Nanobody substitutions against copper resistance protein C

The target is copper resistance protein C, or possibly one domain of it: MSMKKLLTAGALLASLAVTSQAFAHAHLKSQTPAADSTVTAPADLRLVFSEGVEAAFTKVVITHDGAPVAVKPLTTEGDKKTLIVTPEAPLTAGEYKVEWHAVSVDTHKSEGAYQFKVGQ

The starting nanobody, numbered sequentially rather than by an antibody scheme: EVQLVESGGGLVQTGGSLRLSCTASGSLSSFDGMGWYRQVPGTQYELVAGITNRGTTNYEDSVKGRFTISRDNAKNTLYLQMNSLKPEDTGMYYCAGLAEDEPALSWGQGTQVTVSS

Computed backbone of the complex, before any changes:
């Protein structure tokens, strides 16, 4: 991964200083299916964050045994704290890896990954 | 480093329309996502509209049906069409973009929108 410098507007920095109390970064609090679980194929994945996330700037990459899984456009619920990821087709048995990159409503980036399995 | 410059703000009566433009000094395709933030001074920034590089759009509930975000990659320009404007839409509007390898959003300097009652 390469890093590039980015000019940040002063207004963004001032806004973050005013609003930076307990909600600085979105952290993944829970997920359905739960990390490291084996489940019956779910209709969607639900990622619950500590803060709201912006779907327009958030990315989720799912792989199934190394191959990408196509997903529908991301949506949110619950004051943007629940990110909903809907596969284009029903999930089949095997191992699924979920990599997420989120931008919180306070404009900070966070990322993480987890995995689950779908049983036969 | 891509620069973002907003234009098209101004004073408009309630019920009127404005079209904001955000011109990039380089390619818009360098951003995975772009959007329009607004702020009344002393308040938090609010992402009112966002668009991904694949064209998926998202809107804040208060602007759905009234605002339309779009982009023209050939002109390196992001647009926000604002219809049926209300006094609560008054604020400074900022264009923002997020490149995959960047630690923070790229921001423009903003364009003022004022909606008179």
């Amino acid at each position: 991964m390469s890093m590039k410098k980015l000019l940040t507007a002063g207004a963004l920095l001032a806004s973050l200083a005013v609003t930076s109390q307990a909600f600085a970064h979105a952290h993944l609090k829970s997920q359905t299916p739960a990390a490291d679980s084996t489940v019956t194929a779910p209709a969607d994945l639900r990622l619950v964050f500590s803060e709201g996330v912006e779907a327009a700037f958030t990315k989720v990459v799912i792989t199934h045994d190394g191959a990408p899984v196509a997903v529908k456009p991301l949506t949110t619920e619950g004051d943007k704290k629940t990110l909903i990821v809907t596969p284009e087709a029903p999930l089949t048995a095997g191992e699924y890896k979920v990599e997420w990159h989120a931008v919180s409503v306070d404009t900070h980036k966070s990322e993480g990954a987890y995995q689950f399995k779908v049983g036969q | 480093e891509v620069q973002l410059v907003e234009s098209g703000g101004g004073l408009v009566q309630t019920g009127g329309s404005l079209r904001l433009s955000c011109t990039a000094s380089g390619s818009l395709s360098s951003f995975d996502g772009m959007g329009w933030y607004r702020q009344v001074p002393g308040t938090q920034y609010e992402l009112v509209a966002g668009i991904t590089n694949r064209g998926t759009t998202n809107y804040e509930d208060s602007v759905k049906g009234r605002f339309t975000i779009s982009r023209d990659n050939a002109k390196n320009t992001l647009y926000l069409q604002m219809n049926s404007l209300k006094p609560e839409d008054t604020g400074m509007y900022y264009c923002a973009g997020l490149a995959e390898d960047e630690p923070a959003l790229s921001w423009g300097q903003g364009t003022q929108v004022t909606v008179s009652s």

Every structure and binding outcome here is a prediction drawn from a modeled interface, not a measurement.

Candidate 1 makes the substitution Asp32Val in CDR1 of the starting nanobody, our first reference, which has no reliable placement on the target. What does removing this charge do?

Result: Predicted affinity falls. The binding position stays uncertain, so contacts cannot explain why.

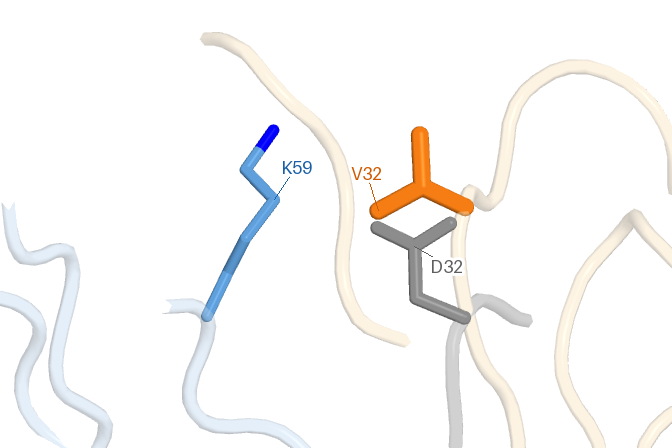
Asp32Val with target Lys59, showing the old side chain in gray, the new one in orange and the target in blue. These views use one predicted model apiece and draw its polar contacts as dashes; some don't hold up in repeat predictions, and the text doesn't count them.

Candidate 2 pairs Asp32Val with Asn58Glu in CDR2, where contacts are equally uncertain. How does the pair fare?

Result: It comes out behind in the prediction. There is still no dependable complex to interpret.

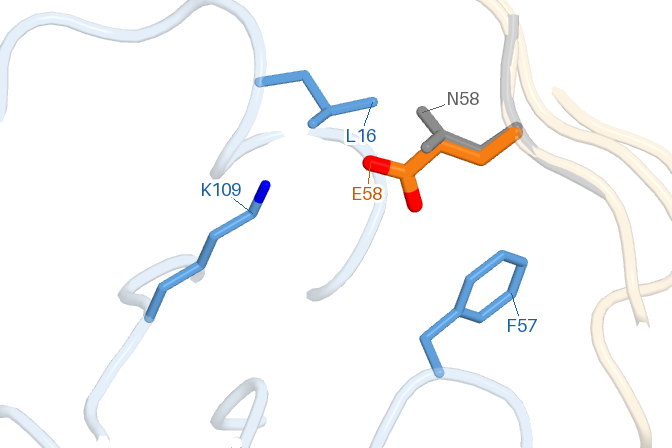
Asn58Glu with target Leu16, Phe57 and Lys109, the old binder overlaid on the new pose.

Candidate 3 tries Ser106Met in CDR3, where the serine has no established partner. What happens with a longer, nonpolar side chain?

Result: Predicted affinity rises, and this becomes the reference. The nanobody now has a defined placement, but Met106 makes no consistent target contact, so its effect may be indirect.

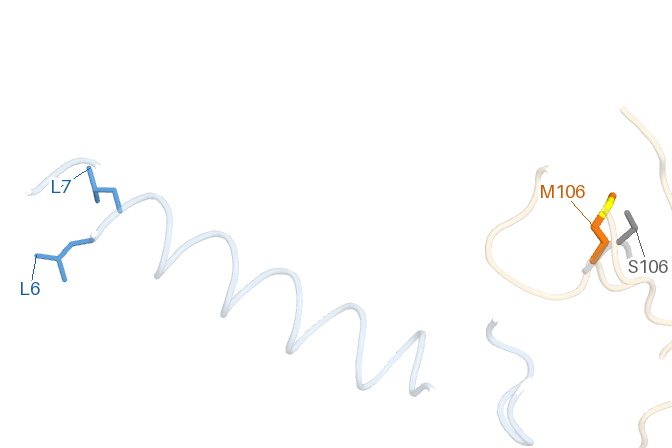
Ser106Met with target Leu6 and Leu7.

Candidate 4 combines Asp101Asn and Leu105Gln in CDR3. Asp101 grazes target Lys109. Leu105 rests against target Phe57, Val103 and Thr107, with a backbone-to-backbone hydrogen bond to Thr107. What do two amides do here?

Result: The calculation strongly disfavors them, and the placement becomes uncertain. A polar glutamine probably suits that largely nonpolar patch poorly, though the two substitutions cannot be separated.

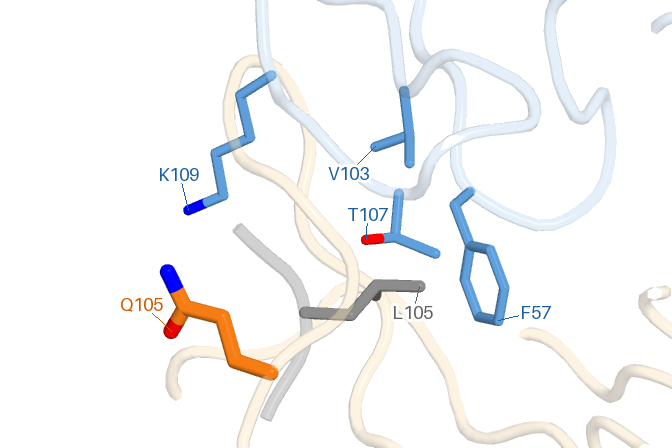
Leu105Gln overlaid on the earlier pose, with target Phe57, Val103, Thr107 and Lys109.

Candidate 5 is Asp32Asn. In the reference, Asp32 forms a salt bridge with Lys59 on a target strand. How does a neutral residue of similar shape compare?

Result: Predicted affinity falls sharply, and no reliable complex remains. At this stage the interface probably depends on an acidic partner for Lys59.

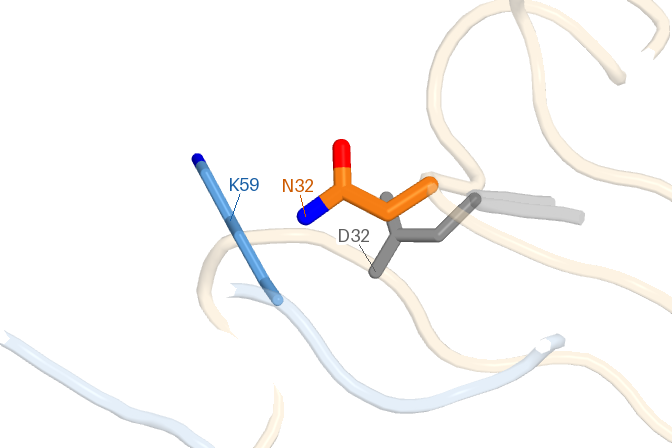
Asp32Asn with target Lys59.

Candidate 6 joins Gly50Asp in CDR2 with Leu105Phe. Gly50 brushes Ala56 in a target helix, while Leu105 lies against target Phe57, Val103 and Thr107. What follows from enlarging both?

Result: The pair is predicted to destabilize the complex greatly, leaving its arrangement unresolved. Either substitution could crowd the interface.

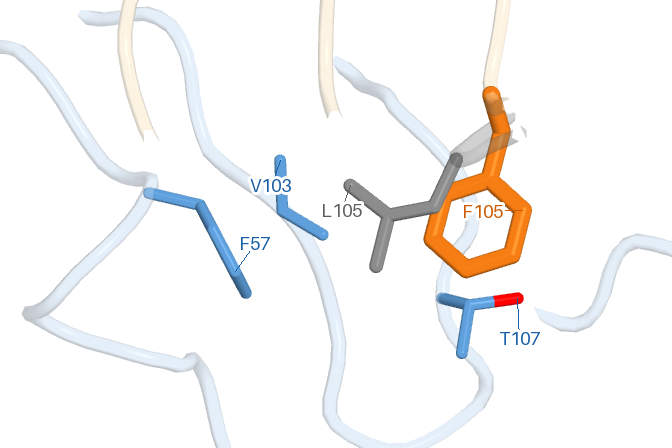
Leu105Phe overlaid on the earlier pose, with target Phe57, Val103 and Thr107.

Candidate 7 makes Leu98Asn in CDR3. The leucine sits against target Phe57, Val103 and Lys109. How does a smaller, polar residue do there?

Result: It comes out far ahead in the prediction and becomes the reference. Asn98 still lies against Phe57, and hydrogen-bonds both to that residue's backbone and to Lys109. Satisfying polar groups that a leucine side chain cannot probably explains the gain. Elsewhere, binder Thr52 and Thr56 now meet target Ala56 and Pro73, respectively. Backbone hydrogen bonds are lost from binder Glu100 and Pro103 to target Lys109, and from binder Leu105 to target Thr107.

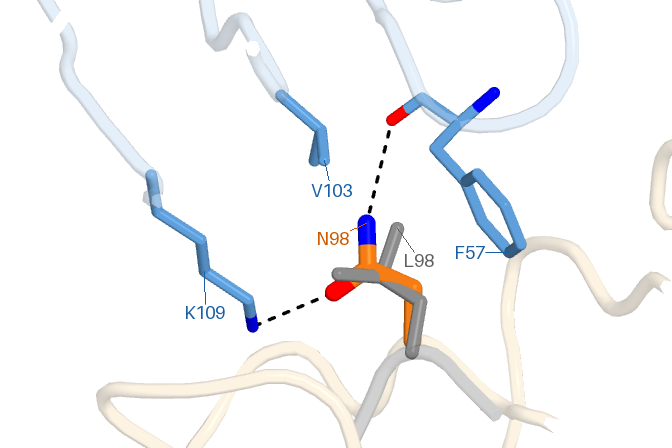
Leu98Asn with target Phe57, Val103 and Lys109.

Candidate 8 applies Asp32Val and Asn58Glu to this reference. Asp32 now only skims target Lys59, and Asn58 rests on target Ala56. What is the effect in this setting?

Result: The pair is expected to hurt considerably, and the model cannot place the nanobody with confidence. Removing an acid near Lys59 may contribute, but neither substitution is isolated.

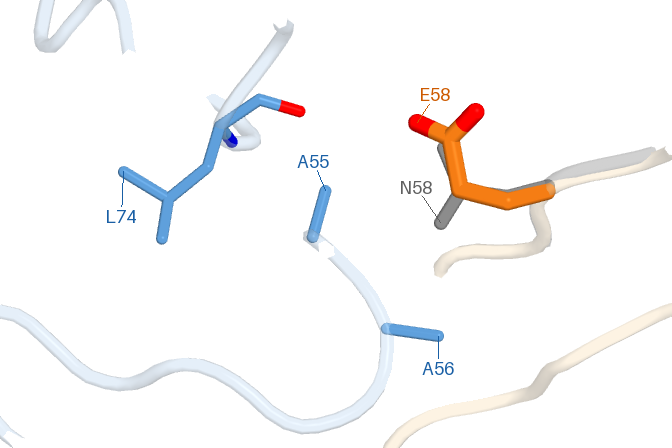
Asn58Glu overlaid on the earlier pose, with target Ala55, Ala56 and Leu74.

Candidate 9 combines Asn53Asp and Asn58Glu in CDR2. Asn53 has no lasting target contact, and Asn58 leans on target Ala56. What do two added negative charges do?

Result: The calculation favors them, and both enter the reference. Asp53 forms a salt bridge with target Lys59. Glu58 stays against Ala56 and hydrogen-bonds to its backbone. These gains apparently outweigh Glu58's closeness to the like charge of target Glu54 and the loss of a salt bridge between binder Glu60 and target Lys80. The credit belongs to the pair.

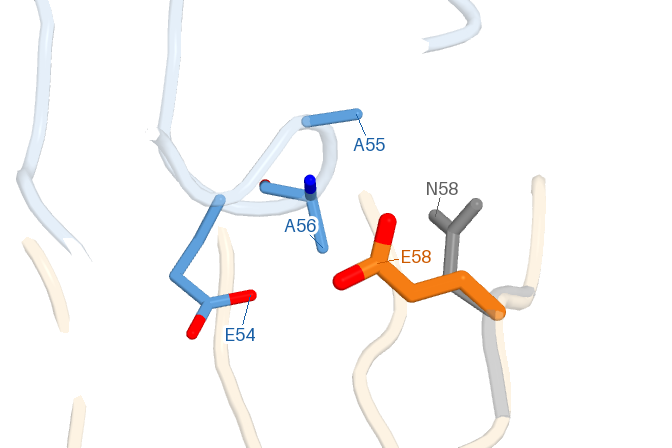
Asn58Glu with target Glu54, Ala55 and Ala56, the old binder overlaid on the new pose.

Candidate 10 tries Gly50Asn, where the glycine lightly contacts target Ala56. What does adding a side chain do?

Result: Predicted affinity falls a long way. Asn50 presses against Ala56 and the nanobody shifts. Binder Pro103 and Leu105 regain their backbone hydrogen bonds, and binder Ala104 meets target His108. However, binder Tyr37 leaves target Thr107 and binder Thr52 leaves Ala56. The side chain probably pushes the nanobody out of a better fit, a reading that also suits the earlier Gly50Asp.

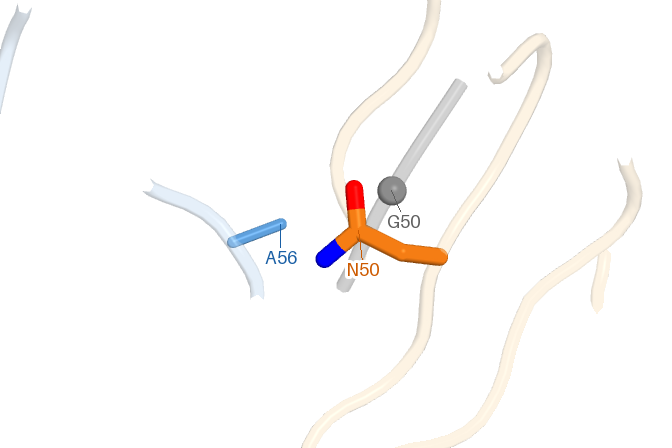
Gly50Asn with target Ala56.

Candidate 11 makes Asp32Val alone. In the current reference, Asp32 lies against target Lys59 without a salt bridge. How does valine compare?

Result: The substitution is predicted to stabilize the complex and is carried forward. Val32 keeps the contact, plausibly along the lysine's hydrocarbon stem, and binder Glu100 gains a salt bridge with Lys59. The earlier candidates that removed Asp32 all lacked Asp53, so its charge may be dispensable only when other acids can serve Lys59.

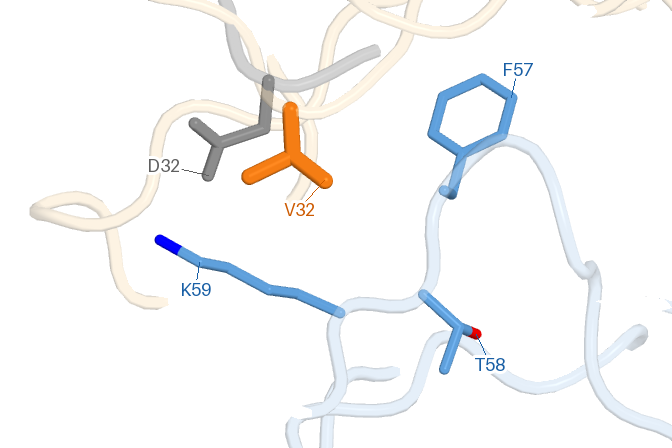
Asp32Val with target Phe57, Thr58 and Lys59.

Candidate 12 is Asn98Ile. Asn98 lies on target Phe57 and hydrogen-bonds to its backbone and to target Lys109. What happens with a branched nonpolar residue?

Result: This candidate comes out far behind in the prediction, with no trustworthy placement. Like leucine, isoleucine cannot make those side-chain hydrogen bonds, which is the likely cause.

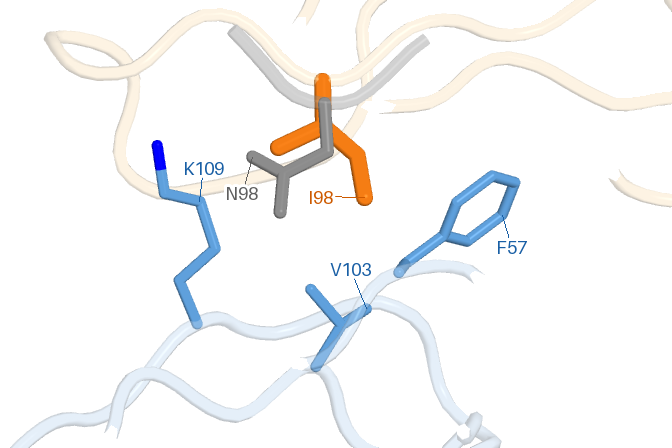
Asn98Ile with target Phe57, Val103 and Lys109.

Candidate 13 makes Leu105Thr, replacing the leucine nestled against target Phe57, Val103 and Thr107. What does a shorter, more polar side chain do?

Result: It is expected to hurt badly, and the binding position becomes uncertain. Threonine probably covers too little of the nonpolar patch.

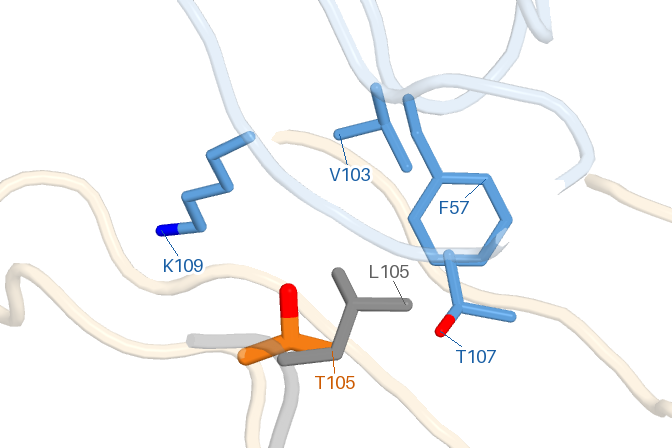
Leu105Thr overlaid on the earlier pose, with target Phe57, Val103, Thr107 and Lys109.

Candidate 14 makes Leu105Phe alone, at the same contact with target Phe57, Val103 and Thr107. How does an aromatic ring fare?

Result: The calculation strongly disfavors it. Phe105 touches the same residues, so the contacts do not explain the loss. Taken with the other substitutions here, this suggests that leucine's size and shape matter as well as its nonpolar character.

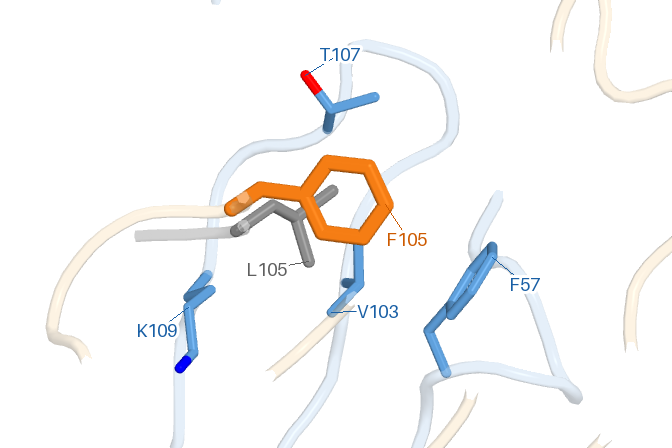
Leu105Phe with target Phe57, Val103, Thr107 and Lys109.

Candidate 15 tries Asn98Glu, replacing the amide that hydrogen-bonds to target Lys109 and the Phe57 backbone. What does an acid do beside this lysine?

Result: Predicted affinity falls steeply, and the complex is no longer well defined. Glutamate might attract Lys109, but it is longer and cannot donate a hydrogen bond. The site probably needs a compact, neutral group that can both donate and accept.

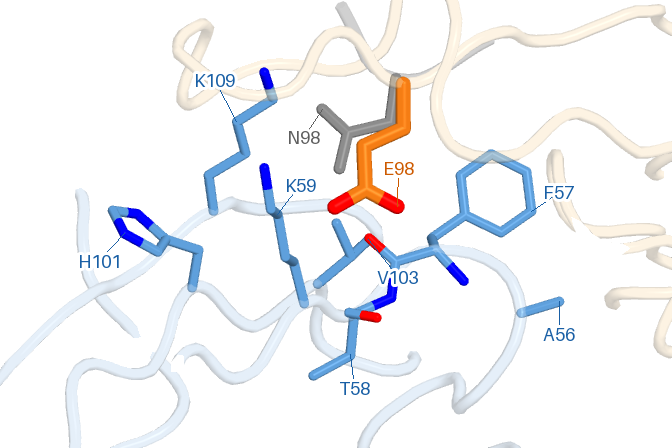
Asn98Glu overlaid on the earlier pose, with target Ala56, Phe57, Thr58, Lys59, His101, Val103 and Lys109.

Candidate 16 is Ala96Trp, at the base of CDR3, where the alanine just reaches target Phe57. What follows from offering it an aromatic partner?

Result: Tryptophan is predicted to destabilize the complex severely, and no dependable placement emerges. Its rings may take up the space that Phe57 needs.

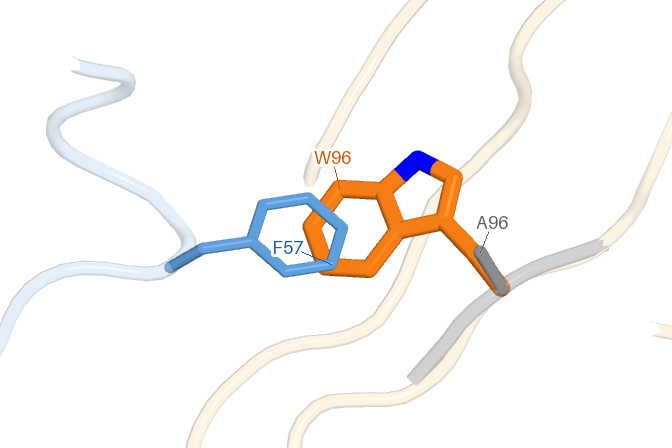
Ala96Trp overlaid on the earlier pose, with target Phe57.

Candidate 17 makes Gly35Val in CDR1, where the glycine is in slight contact with target Phe57. What does a modest increase in size do?

Result: It finishes far behind in the prediction, with its position unresolved. Valine may crowd Phe57 or disturb the nanobody's own structure.

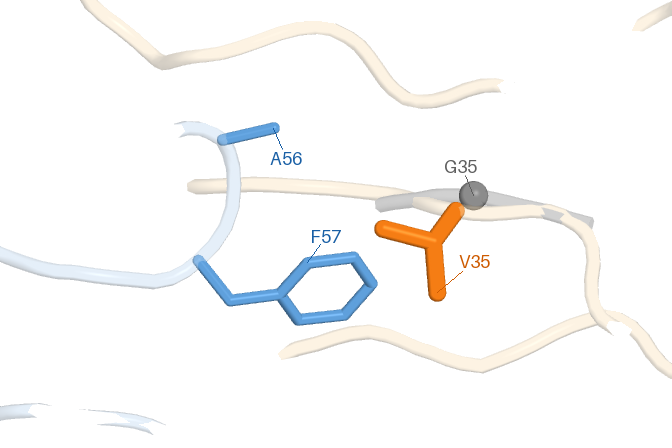
Gly35Val overlaid on the earlier pose, with target Ala56 and Phe57.

The best design overall is candidate 11, which carries Asp32Val, Asn53Asp, Asn58Glu, Leu98Asn and Ser106Met. It has a confidently modeled interface and far higher predicted affinity than the start.

Its sequence: EVQLVESGGGLVQTGGSLRLSCTASGSLSSFVGMGWYRQVPGTQYELVAGITDRGTTEYEDSVKGRFTISRDNAKNTLYLQMNSLKPEDTGMYYCAGNAEDEPALMWGQGTQVTVSS

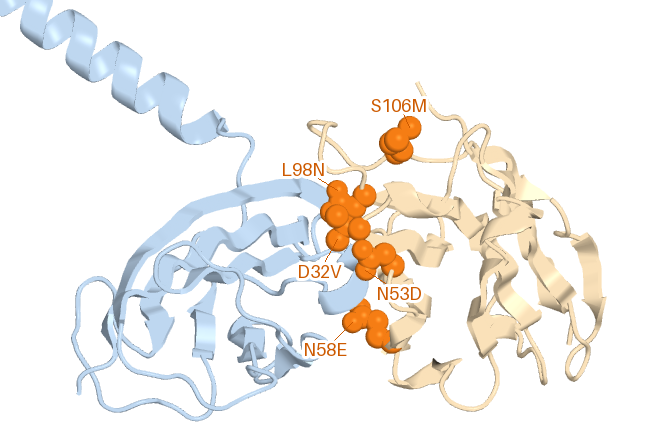
The whole final complex, with the target in pale blue, the binder in pale orange and side chains that differ from the start as orange spheres.

The predictions favor a binder that fits closely around target Phe57. Binder Leu105 covers Phe57, Val103 and Thr107, supported by framework residues: Tyr37 and Leu47 against Phe57, and Tyr37 and Trp107 against Thr107. Position 98 does best with asparagine, whose amide links the Phe57 backbone to target Lys109. That lysine also bonds to the backbone of binder Ala99 and Glu102.

At target Lys59, the predictions favor an acidic partner, with a nonpolar neighbor once that need is met. Binder Glu100 and Val32 fill these roles in the final model, where the Asp53 salt bridge is no longer evident. In CDR2, Thr52 and Glu58 rest on target Ala56, with Glu58 bonding to its backbone, while Arg54 bonds to the backbone of target Val71 and Thr56 meets target Pro73. Met106 is favored without any steady contact.

The calculations argue against enlarging binder Gly35, Gly50 or Ala96, making position 98 nonpolar or acidic, swapping Leu105 for a polar or aromatic residue, and removing the charge at position 32 before target Lys59 has another acidic partner.